The nanobody covered a largely hydrophobic, helical surface in the C-terminal half of a putative centrin from Euglenozoa. Phenylalanine, leucine, valine and methionine side chains lined this site, with charged residues around its rim. All structures and binding outcomes described here were predicted by computation, and no affinity measurement backs them.

The target sequence was: MAALTDEQIREAFNLFDADGSGAIDAEEMALAMKGLGFGDLPRDEVERTVRSMNTNANGLIEYGEFERMVKSRMAQKDSPEEVLKAFQLFDLDKKGKISFANLKEVAKLLGENPGDDVLQEMIAEADEDGDGEVSFEEFKSVMMQMRGK

The starting nanobody was: QVQLVESGGGLVQPGGSLRLSCVASGFTYNLFFIRTSGWFRQAPGKEREGLSRINLGSSGATSYSDSVKGRFTISRDNAKNTVYLQMNSLKPEDTAVYYCARFETPVGTDIEYEYWGQGTQVTVSS

Modelled complex:
Amino acid sequence: MAALTDEQIREAFNLFDADGSGAIDAEEMALAMKGLGFGDLPRDEVERTVRSMNTNANGLIEYGEFERMVKSRMAQKDSPEEVLKAFQLFDLDKKGKISFANLKEVAKLLGENPGDDVLQEMIAEADEDGDGEVSFEEFKSVMMQMRGK
Amino acid sequence: QVQLVESGGGLVQPGGSLRLSCVASGFTYNLFFIRTSGWFRQAPGKEREGLSRINLGSSGATSYSDSVKGRFTISRDNAKNTVYLQMNSLKPEDTAVYYCARFETPVGTDIEYEYWGQGTQVTVSS
């Protein structure tokens, strides 16, 4: 995801601030964040996020707090460049997929020896199409899923 | 469902010892992530304080805050998905709720996923 501008953040907020009050509720915040490219947030993550925010006397989220939260999430969000860079650390053969042999070599470089069956299980959990290797999209899914719990 | 559960807290006299356990469930081995675990505590009216951290990978590297170094020892049993905190020479100021935490960082990124237990009370009565 490309970096968001202040204008884009303001526009997302304004879409749901229909009365121009400068404040939105938790559901509207979640929709605004989805519009900014953060995807669907699980309900418990939305609730946790709102609890971490400073709300006004009516329990609503003002623009400044929304902006702060979006910018904080941008600093934590995987960029396409960082995710690709991480994937390439494992795709040693540069063929667009991470093989068992690639995982075994990377484990060795990291000083780990998890065993063949453990590495095969790791591949199986990530391998949605069942081809025995981990594609870039499958790798992205693993990284996004851990964050979304 | 991932979960961290602390145990081993309780009431102890000054100078005594306790061993806390943190059992992790629902986490699987994943070479794509750097994994560490740590112990934290929070006394009433105070900010949460980091005490110790251990690498769950091959290095097993540990670190300690100055407030507990020499008295507390972090250790792990990866086969049981358990991290321990051995607390010796306990003082009344060690009274707090103790939390274990697990941190997972995808290799090559600045992202850190945090997982926290619910805490266990430790009371050192003078």
């Amino acid at each position: 995801m490309a970096a968001l501008t202040d204008e884009q953040i303001r526009e997302a907020f304004n879409l749901f601030d229909a009365d121009g009050s400068g404040a939105i509720d938790a559901e509207e915040m979640a929709l605004a964040m989805k519009g900014l490219g953060f995807g669907d947030l699980p309900r418990d993550e939305v609730e946790r996020t709102v609890r971490s925010m400073n709300t006004n006397a009516n329990g609503l989220i003002e623009y400044g707090e929304f902006e702060r939260m979006v910018k904080s999430r941008m600093a934590q969000k995987d960029s396409p460049e960082e995710v690709l860079k991480a994937f390439q650390l494992f795709d040693l053969d540069k063929k667009g997929k991470i093989s068992f042999a690639n995982l075994k070599e990377v484990a060795k470089l990291l000083g780990e020896n998890p065993g063949d069956d453990v590495l095969q299980e790791m591949i199986a959990e990530a391998d949605e199409d069942g081809d025995g290797e981990v594609s870039f999209e499958e790798f992205k899914s693993v990284m996004m899923q851990m964050r979304g719990k | 469902q991932v979960q961290l559960v602390e145990s081993g807290g309780g009431l102890v006299q000054p100078g005594g010892s306790l061993r806390l356990s943190c059992v992790a469930s629902g986490f699987t081995y994943n070479l794509f992530f750097i994994r560490t675990s740590g112990w934290f505590r929070q006394a009433p009216g105070k900010e949460r304080e980091g005490l110790s951290r251990i690498n769950l990978g091959s290095s097993g590297a540990t670190s300690y805050s100055d407030s507990v170094k020499g008295r507390f020892t972090i250790s792990r049993d990866n086969a049981k998905n358990t991290v321990y905190l051995q607390m010796n020479s306990l003082k009344p100021e060690d009274t707090a709720v103790y939390y274990c935490a697990r941190f997972e960082t995808p290799v090559g990124t600045d992202i850190e996923y945090e997982y926290w237990g619910q805490g266990t009370q430790v009371t050192v009565s003078s």

Residues were numbered sequentially along each chain, not by an antibody scheme. At the start, Leu31 and Phe32 in the binder's CDR1 loop lay against target Phe90, Leu103 and Met122, while binder Tyr29 and Arg35 made polar contacts with target Glu112. CDR3 reached target residues including Asp78, Met143 and Arg147. Each variant was made from, and compared with, the best design so far, called the template.

The first variant, Asp110His in CDR3, was expected to bind about as well as the starting design. The aspartate had made no steady contact with the target, and the histidine only grazed target Glu82. Little was given up or gained, and the template stayed the same.

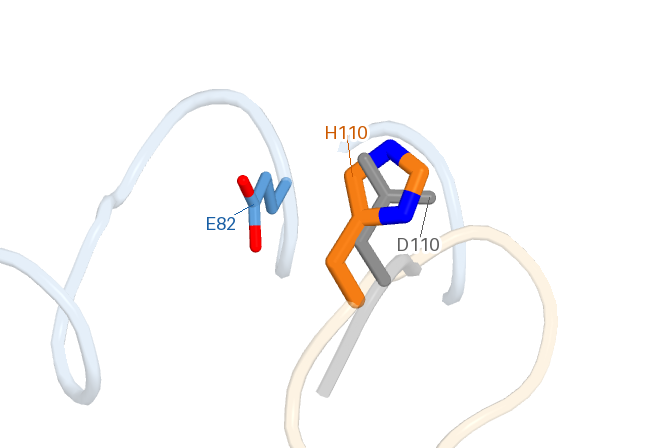
Asp110His is shown near target Glu82, with the old side chain in gray, the new one in orange and target residues in blue. Dashes in these pictures mark polar contacts in a single prediction; the text follows the consensus of the predictions, so the two can differ.

Ser58Gly, in CDR2, gave what was expected to be a stronger binder. The serine had hydrogen-bonded to the backbone of target Gly111 and rested against Glu112, whereas the glycine bonded to Glu112 through its own backbone. Elsewhere, binder Thr28 and Glu104 gained contacts with target Arg147, and binder Val107 with target Ala86. Removing the side chain may have let the loops settle differently. This variant became the template.

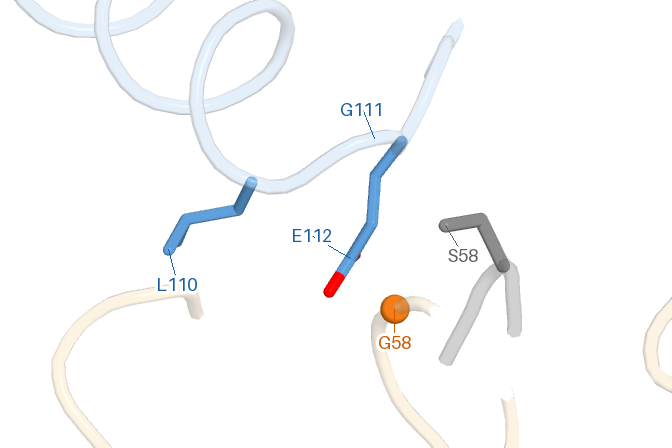
Ser58Gly is shown beside target Leu110, Gly111 and Glu112.

With Tyr29Arg in CDR1, the nanobody was expected to be a far weaker binder. The tyrosine had hydrogen-bonded to target Glu112 while lying against Pro114 and Val118. The variant could not be placed reliably on the target, so its new contacts were unknown. Arginine can pair with glutamate, but it probably made a poor substitute for a ring on that nonpolar patch. The edit was dropped.

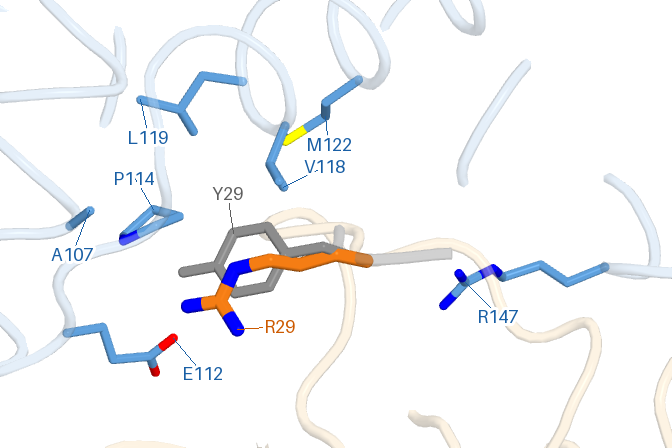
Tyr29Arg is laid onto the template's pose among target Ala107, Glu112, Pro114, Val118, Leu119, Met122 and Arg147.

Tyr29His/Gly108Ser was also expected to be a much weaker binder, and neither edit was kept. No dependable binding geometry emerged. Histidine may have been too short and polar to reproduce the tyrosine's contacts, while serine added a side chain where CDR3 skimmed target Glu82, Val83 and Ala86. Either edit could have been responsible.

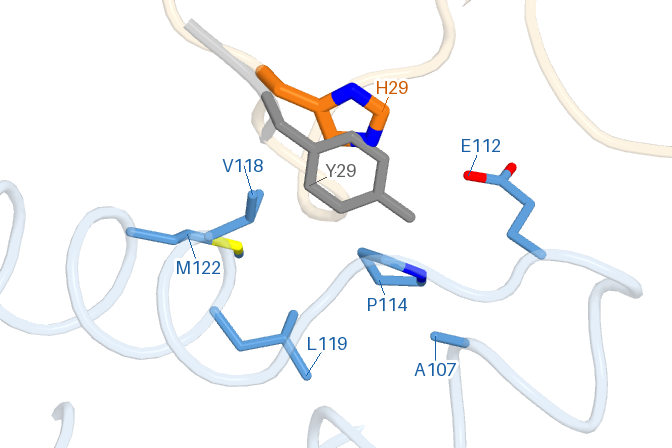
Tyr29His is overlaid on the template's pose with target Ala107, Glu112, Pro114, Val118, Leu119 and Met122.

A weaker binder was expected from Tyr113His in CDR3. The histidine still touched target Met146 but lacked the tyrosine's hydrogen bond to the backbone of Met144, plausibly because it could not reach as far. CDR1 also loosened, as binder Asn30 left target Met122 and binder Phe33 left target Val142 and Met143. The template kept its tyrosine.

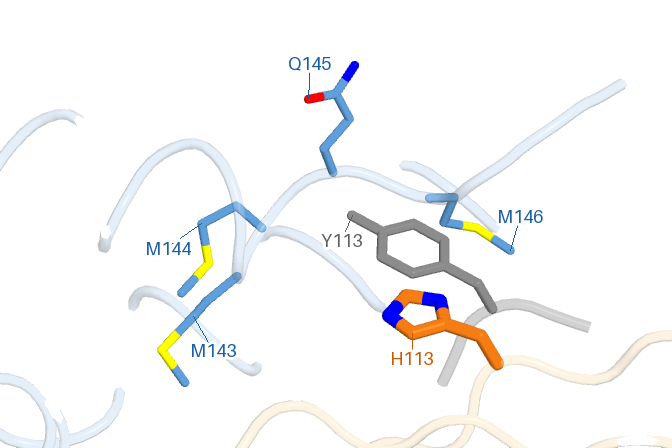
Tyr113His appears alongside target Met143, Met144, Gln145 and Met146.

The CDR1 edit Phe33Trp was expected to make a far weaker binder and was set aside. Phenylalanine had fitted against target Val142, Met143 and Arg147, but tryptophan met only Met146. Neighbouring binder residues suffered too, with Asn30 losing target Met122 and Phe32 losing target Val134. The larger ring apparently could not occupy the same space.

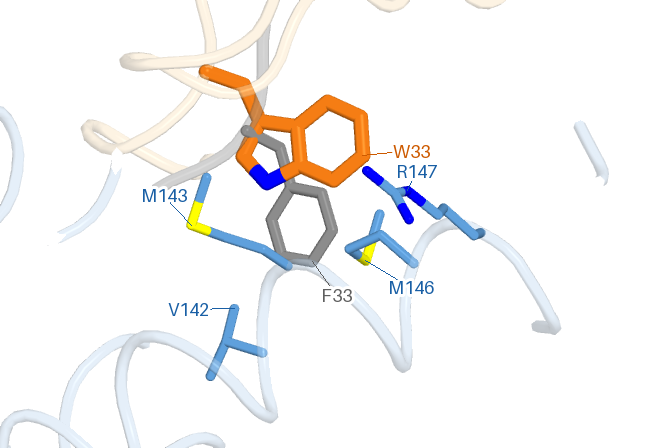
Phe33Trp is shown with target Val142, Met143, Met146 and Arg147.

For Gly108Phe/Tyr113Arg, both in CDR3, the expectation was a much weaker binder. The variant had no trustworthy placement on the target. A phenyl ring may have crowded target Glu82, Val83 and Ala86, and arginine may have failed to replace the tyrosine's contacts with target Met144 and Met146. The two effects could not be separated, and the template was unchanged.

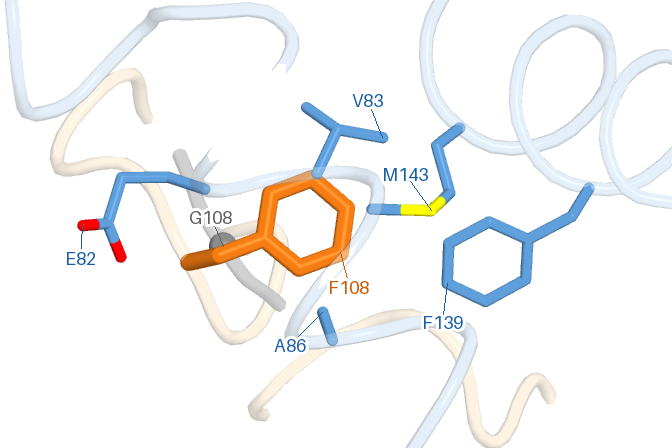
Gly108Phe is laid onto the template's pose near target Glu82, Val83, Ala86, Phe139 and Met143.

Phe32Met, in CDR1, was expected to be a far weaker binder. The phenylalanine had sat in a pocket formed by target Phe90, Ile98, Leu103, Met122, Val134, Phe139 and Met143. With methionine, the binding geometry became uncertain. Since methionine is also hydrophobic, the result suggested that the pocket favored the breadth and rigidity of a ring. Phe32 stayed.

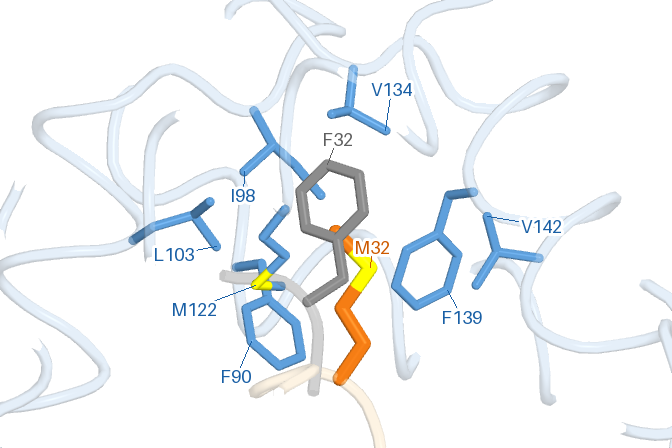
Phe32Met is shown among target Phe90, Ile98, Leu103, Met122, Val134, Phe139 and Val142.

Arg35Trp/Gly58Arg, spanning CDR1 and CDR2, yielded what was expected to be a much weaker binder. The salt bridge from Arg35 to target Glu112 disappeared, and the tryptophan found no lasting partner. Arg58 kept the backbone hydrogen bond to target Glu112 and leaned on Glu112 and Asn113. The nanobody shifted, gaining some packing but losing the hydrogen bonds from its Tyr29 to target Glu112 and from its Thr28 to target Arg147. That rearrangement may have been the cost, though it could not be assigned to one edit. Both were discarded.

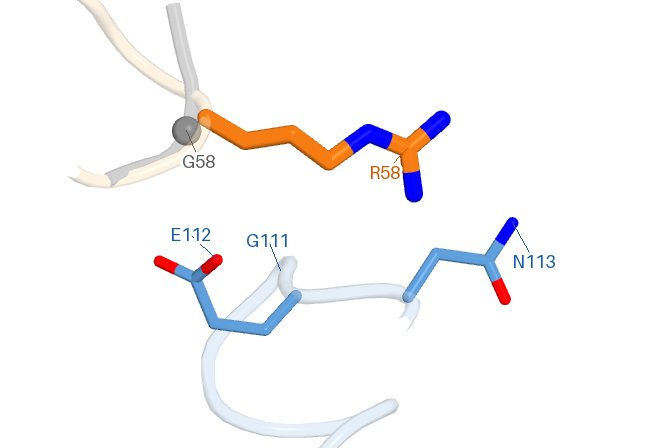
Gly58Arg is shown by target Gly111, Glu112 and Asn113, with the old binder laid onto the new pose.

A stronger binder was expected from Asp110Ser in CDR3. In the current template, the aspartate lay close to target Asp78, bringing like charges together. Serine instead hydrogen-bonded to Asp78 through both its backbone and its side chain. Since histidine had also removed the charge without benefit, albeit in the starting design, the new bonds probably mattered too. Binder Tyr29 additionally reached target Leu119, while target Arg147 exchanged binder Phe33 and Glu104 for Val2. The edit joined Ser58Gly in the template.

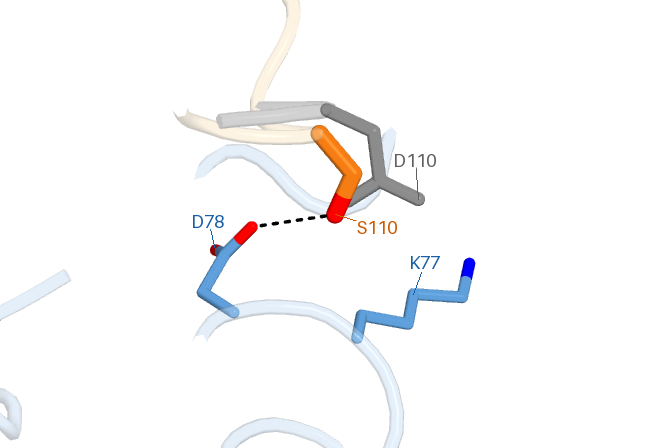
Asp110Ser is shown near target Lys77 and Asp78, with the old binder superposed on the new pose.

Ile34Arg/Arg35Pro, in CDR1, was expected to be a stronger binder, and both edits were carried forward. Local contacts did not explain this: neither new residue held steadily to the target, and the salt bridge to target Glu112 was lost. The nanobody moved, bringing its Phe33 and Glu104 against target Met146 and its Val2 from target Arg147 to Lys149. Proline restricts the backbone and might have reshaped the loop, but neither edit was tested alone.

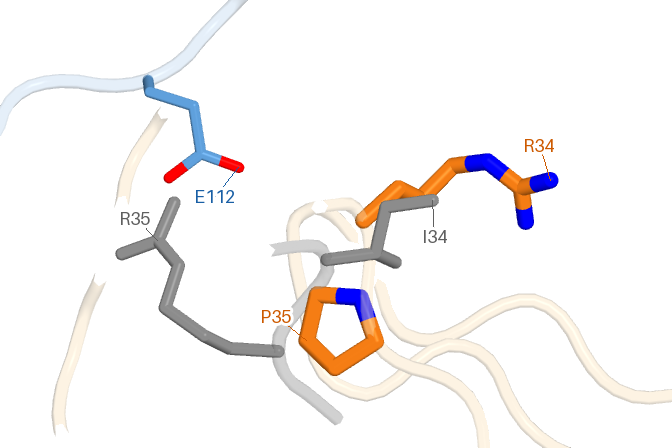
Ile34Arg/Arg35Pro is shown with target Glu112.

With Phe33Met/Tyr113Gln, a far weaker binder was expected. Phe33 had by then covered target Val142, Met143 and Met146, and methionine retained only Met146. Tyr113 had hydrogen-bonded to target Asp78 and lain against Asp78, Met146 and Arg147, whereas glutamine bonded to the backbone of Lys149 in a shifted complex. Losing either ring could have hurt, and the pair was not kept.

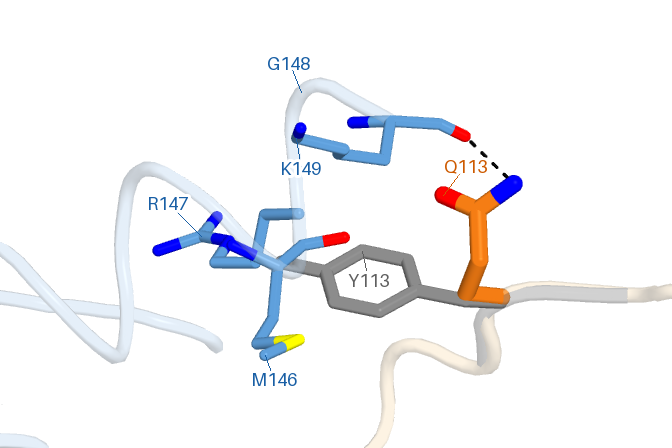
Tyr113Gln is shown by target Met146, Arg147, Gly148 and Lys149, with the old binder laid onto the new pose.

Phe27Val/Ile111Val was expected to be a much weaker binder than the template, which stayed in place. Position 27, in CDR1, had no stable target contact before or after. In CDR3, Ile111 had rested against target Asp78, and the shorter valine lost that contact. As the nanobody shifted, its Val107 left target Leu110 and its Thr109 left target Glu82.

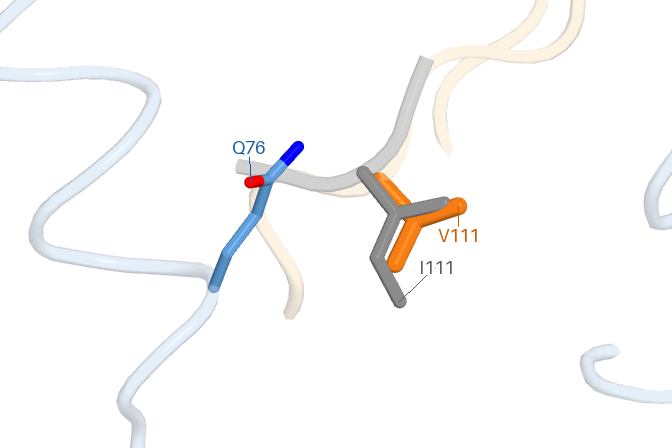
Ile111Val is shown with target Gln76, the old binder overlaid on the new pose.

On its own, Ile111Val was expected to give a weaker binder and was not adopted. Contact with target Asp78 again vanished and the nanobody moved, its Val107 gaining target Ala86 but losing Phe90 and Leu110. Isoleucine's extra carbon may have helped position CDR3. The setback was smaller than for the pair, suggesting that binder Phe27 also mattered, perhaps by supporting CDR1 from within.

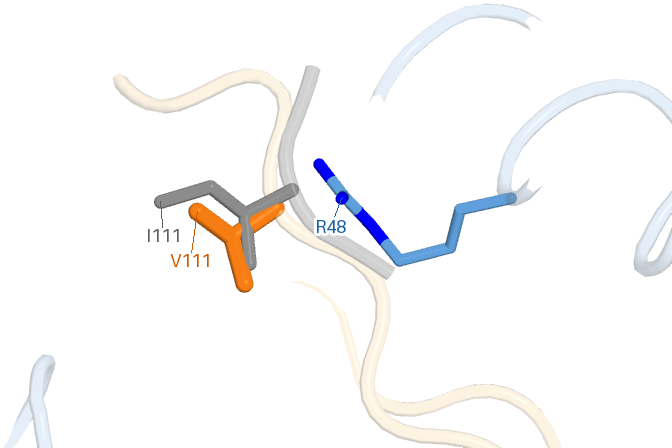
Ile111Val is shown with target Arg48, the old binder laid onto the new pose.

Phe33Ile, in CDR1, was expected to be a far weaker binder and was dropped. Like tryptophan and methionine at this position, isoleucine touched target Met146 but missed Val142 and Met143. The complex shifted, and despite some new contacts, CDR3 lost its hold on target Leu110 through Val107 and on target Glu82 through Thr109. The size and flat shape of phenylalanine seemed to count for more than hydrophobicity alone.

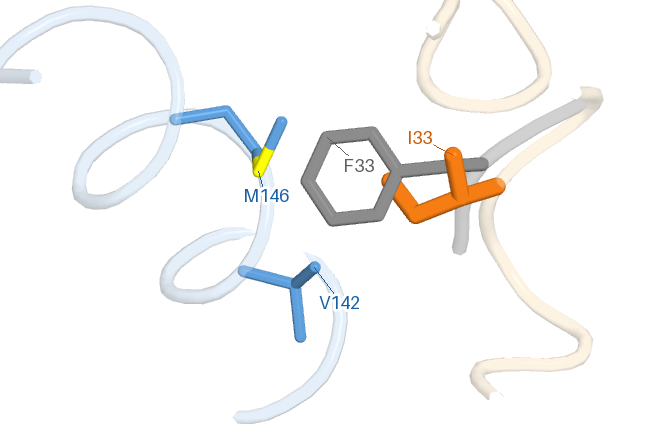
Phe33Ile is shown beside target Val142 and Met146, with the old binder superposed on the new pose.

The best design overall carried Ile34Arg/Arg35Pro/Ser58Gly/Asp110Ser. It was expected to be a far stronger binder than the starting nanobody, although its interface was predicted with only moderate confidence.

Its sequence was: QVQLVESGGGLVQPGGSLRLSCVASGFTYNLFFRPTSGWFRQAPGKEREGLSRINLGGSGATSYSDSVKGRFTISRDNAKNTVYLQMNSLKPEDTAVYYCARFETPVGTSIEYEYWGQGTQVTVSS

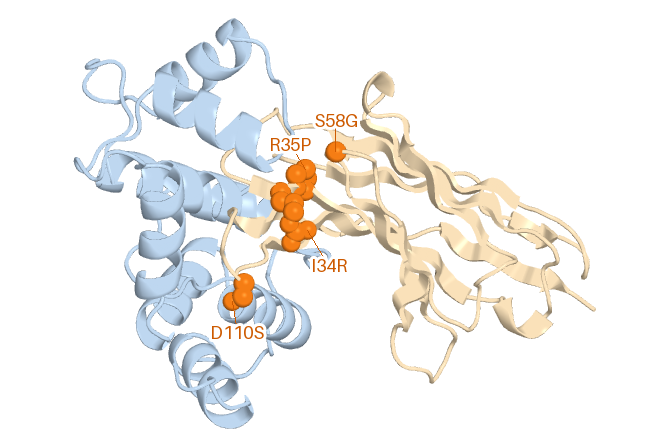
The whole final complex is shown with the target in pale blue, the binder in pale orange and the side chains that differ from the start as orange spheres.

Against this target, the predictions favored a binder whose CDR1 filled the hydrophobic site with closely fitting side chains. Phe32 occupied the pocket around target Phe90, Leu103 and Met122, next to binder Leu31, which was never edited. Phe33 covered target Val142, Met143 and Met146, and Tyr29 combined nonpolar packing with a hydrogen bond to target Glu112. In CDR3, they favored isoleucine at 111 and tyrosine at 113, both against target Asp78, and a small, neutral hydrogen-bonding residue at 110, where serine ended up bonded through its backbone to target Glu82. Glycine was preferred at binder position 58, and the Arg34/Pro35 pair was preferred even at the price of a salt bridge.

The predictions argued against replacing the binder's interface aromatics, even with other hydrophobic or aromatic residues, against shortening Ile111, and against leaving an acid at position 110 beside the target's acidic rim. Side chains larger than glycine at binder position 108 and the loss of Phe27 also looked unfavorable, though that evidence came only from paired edits.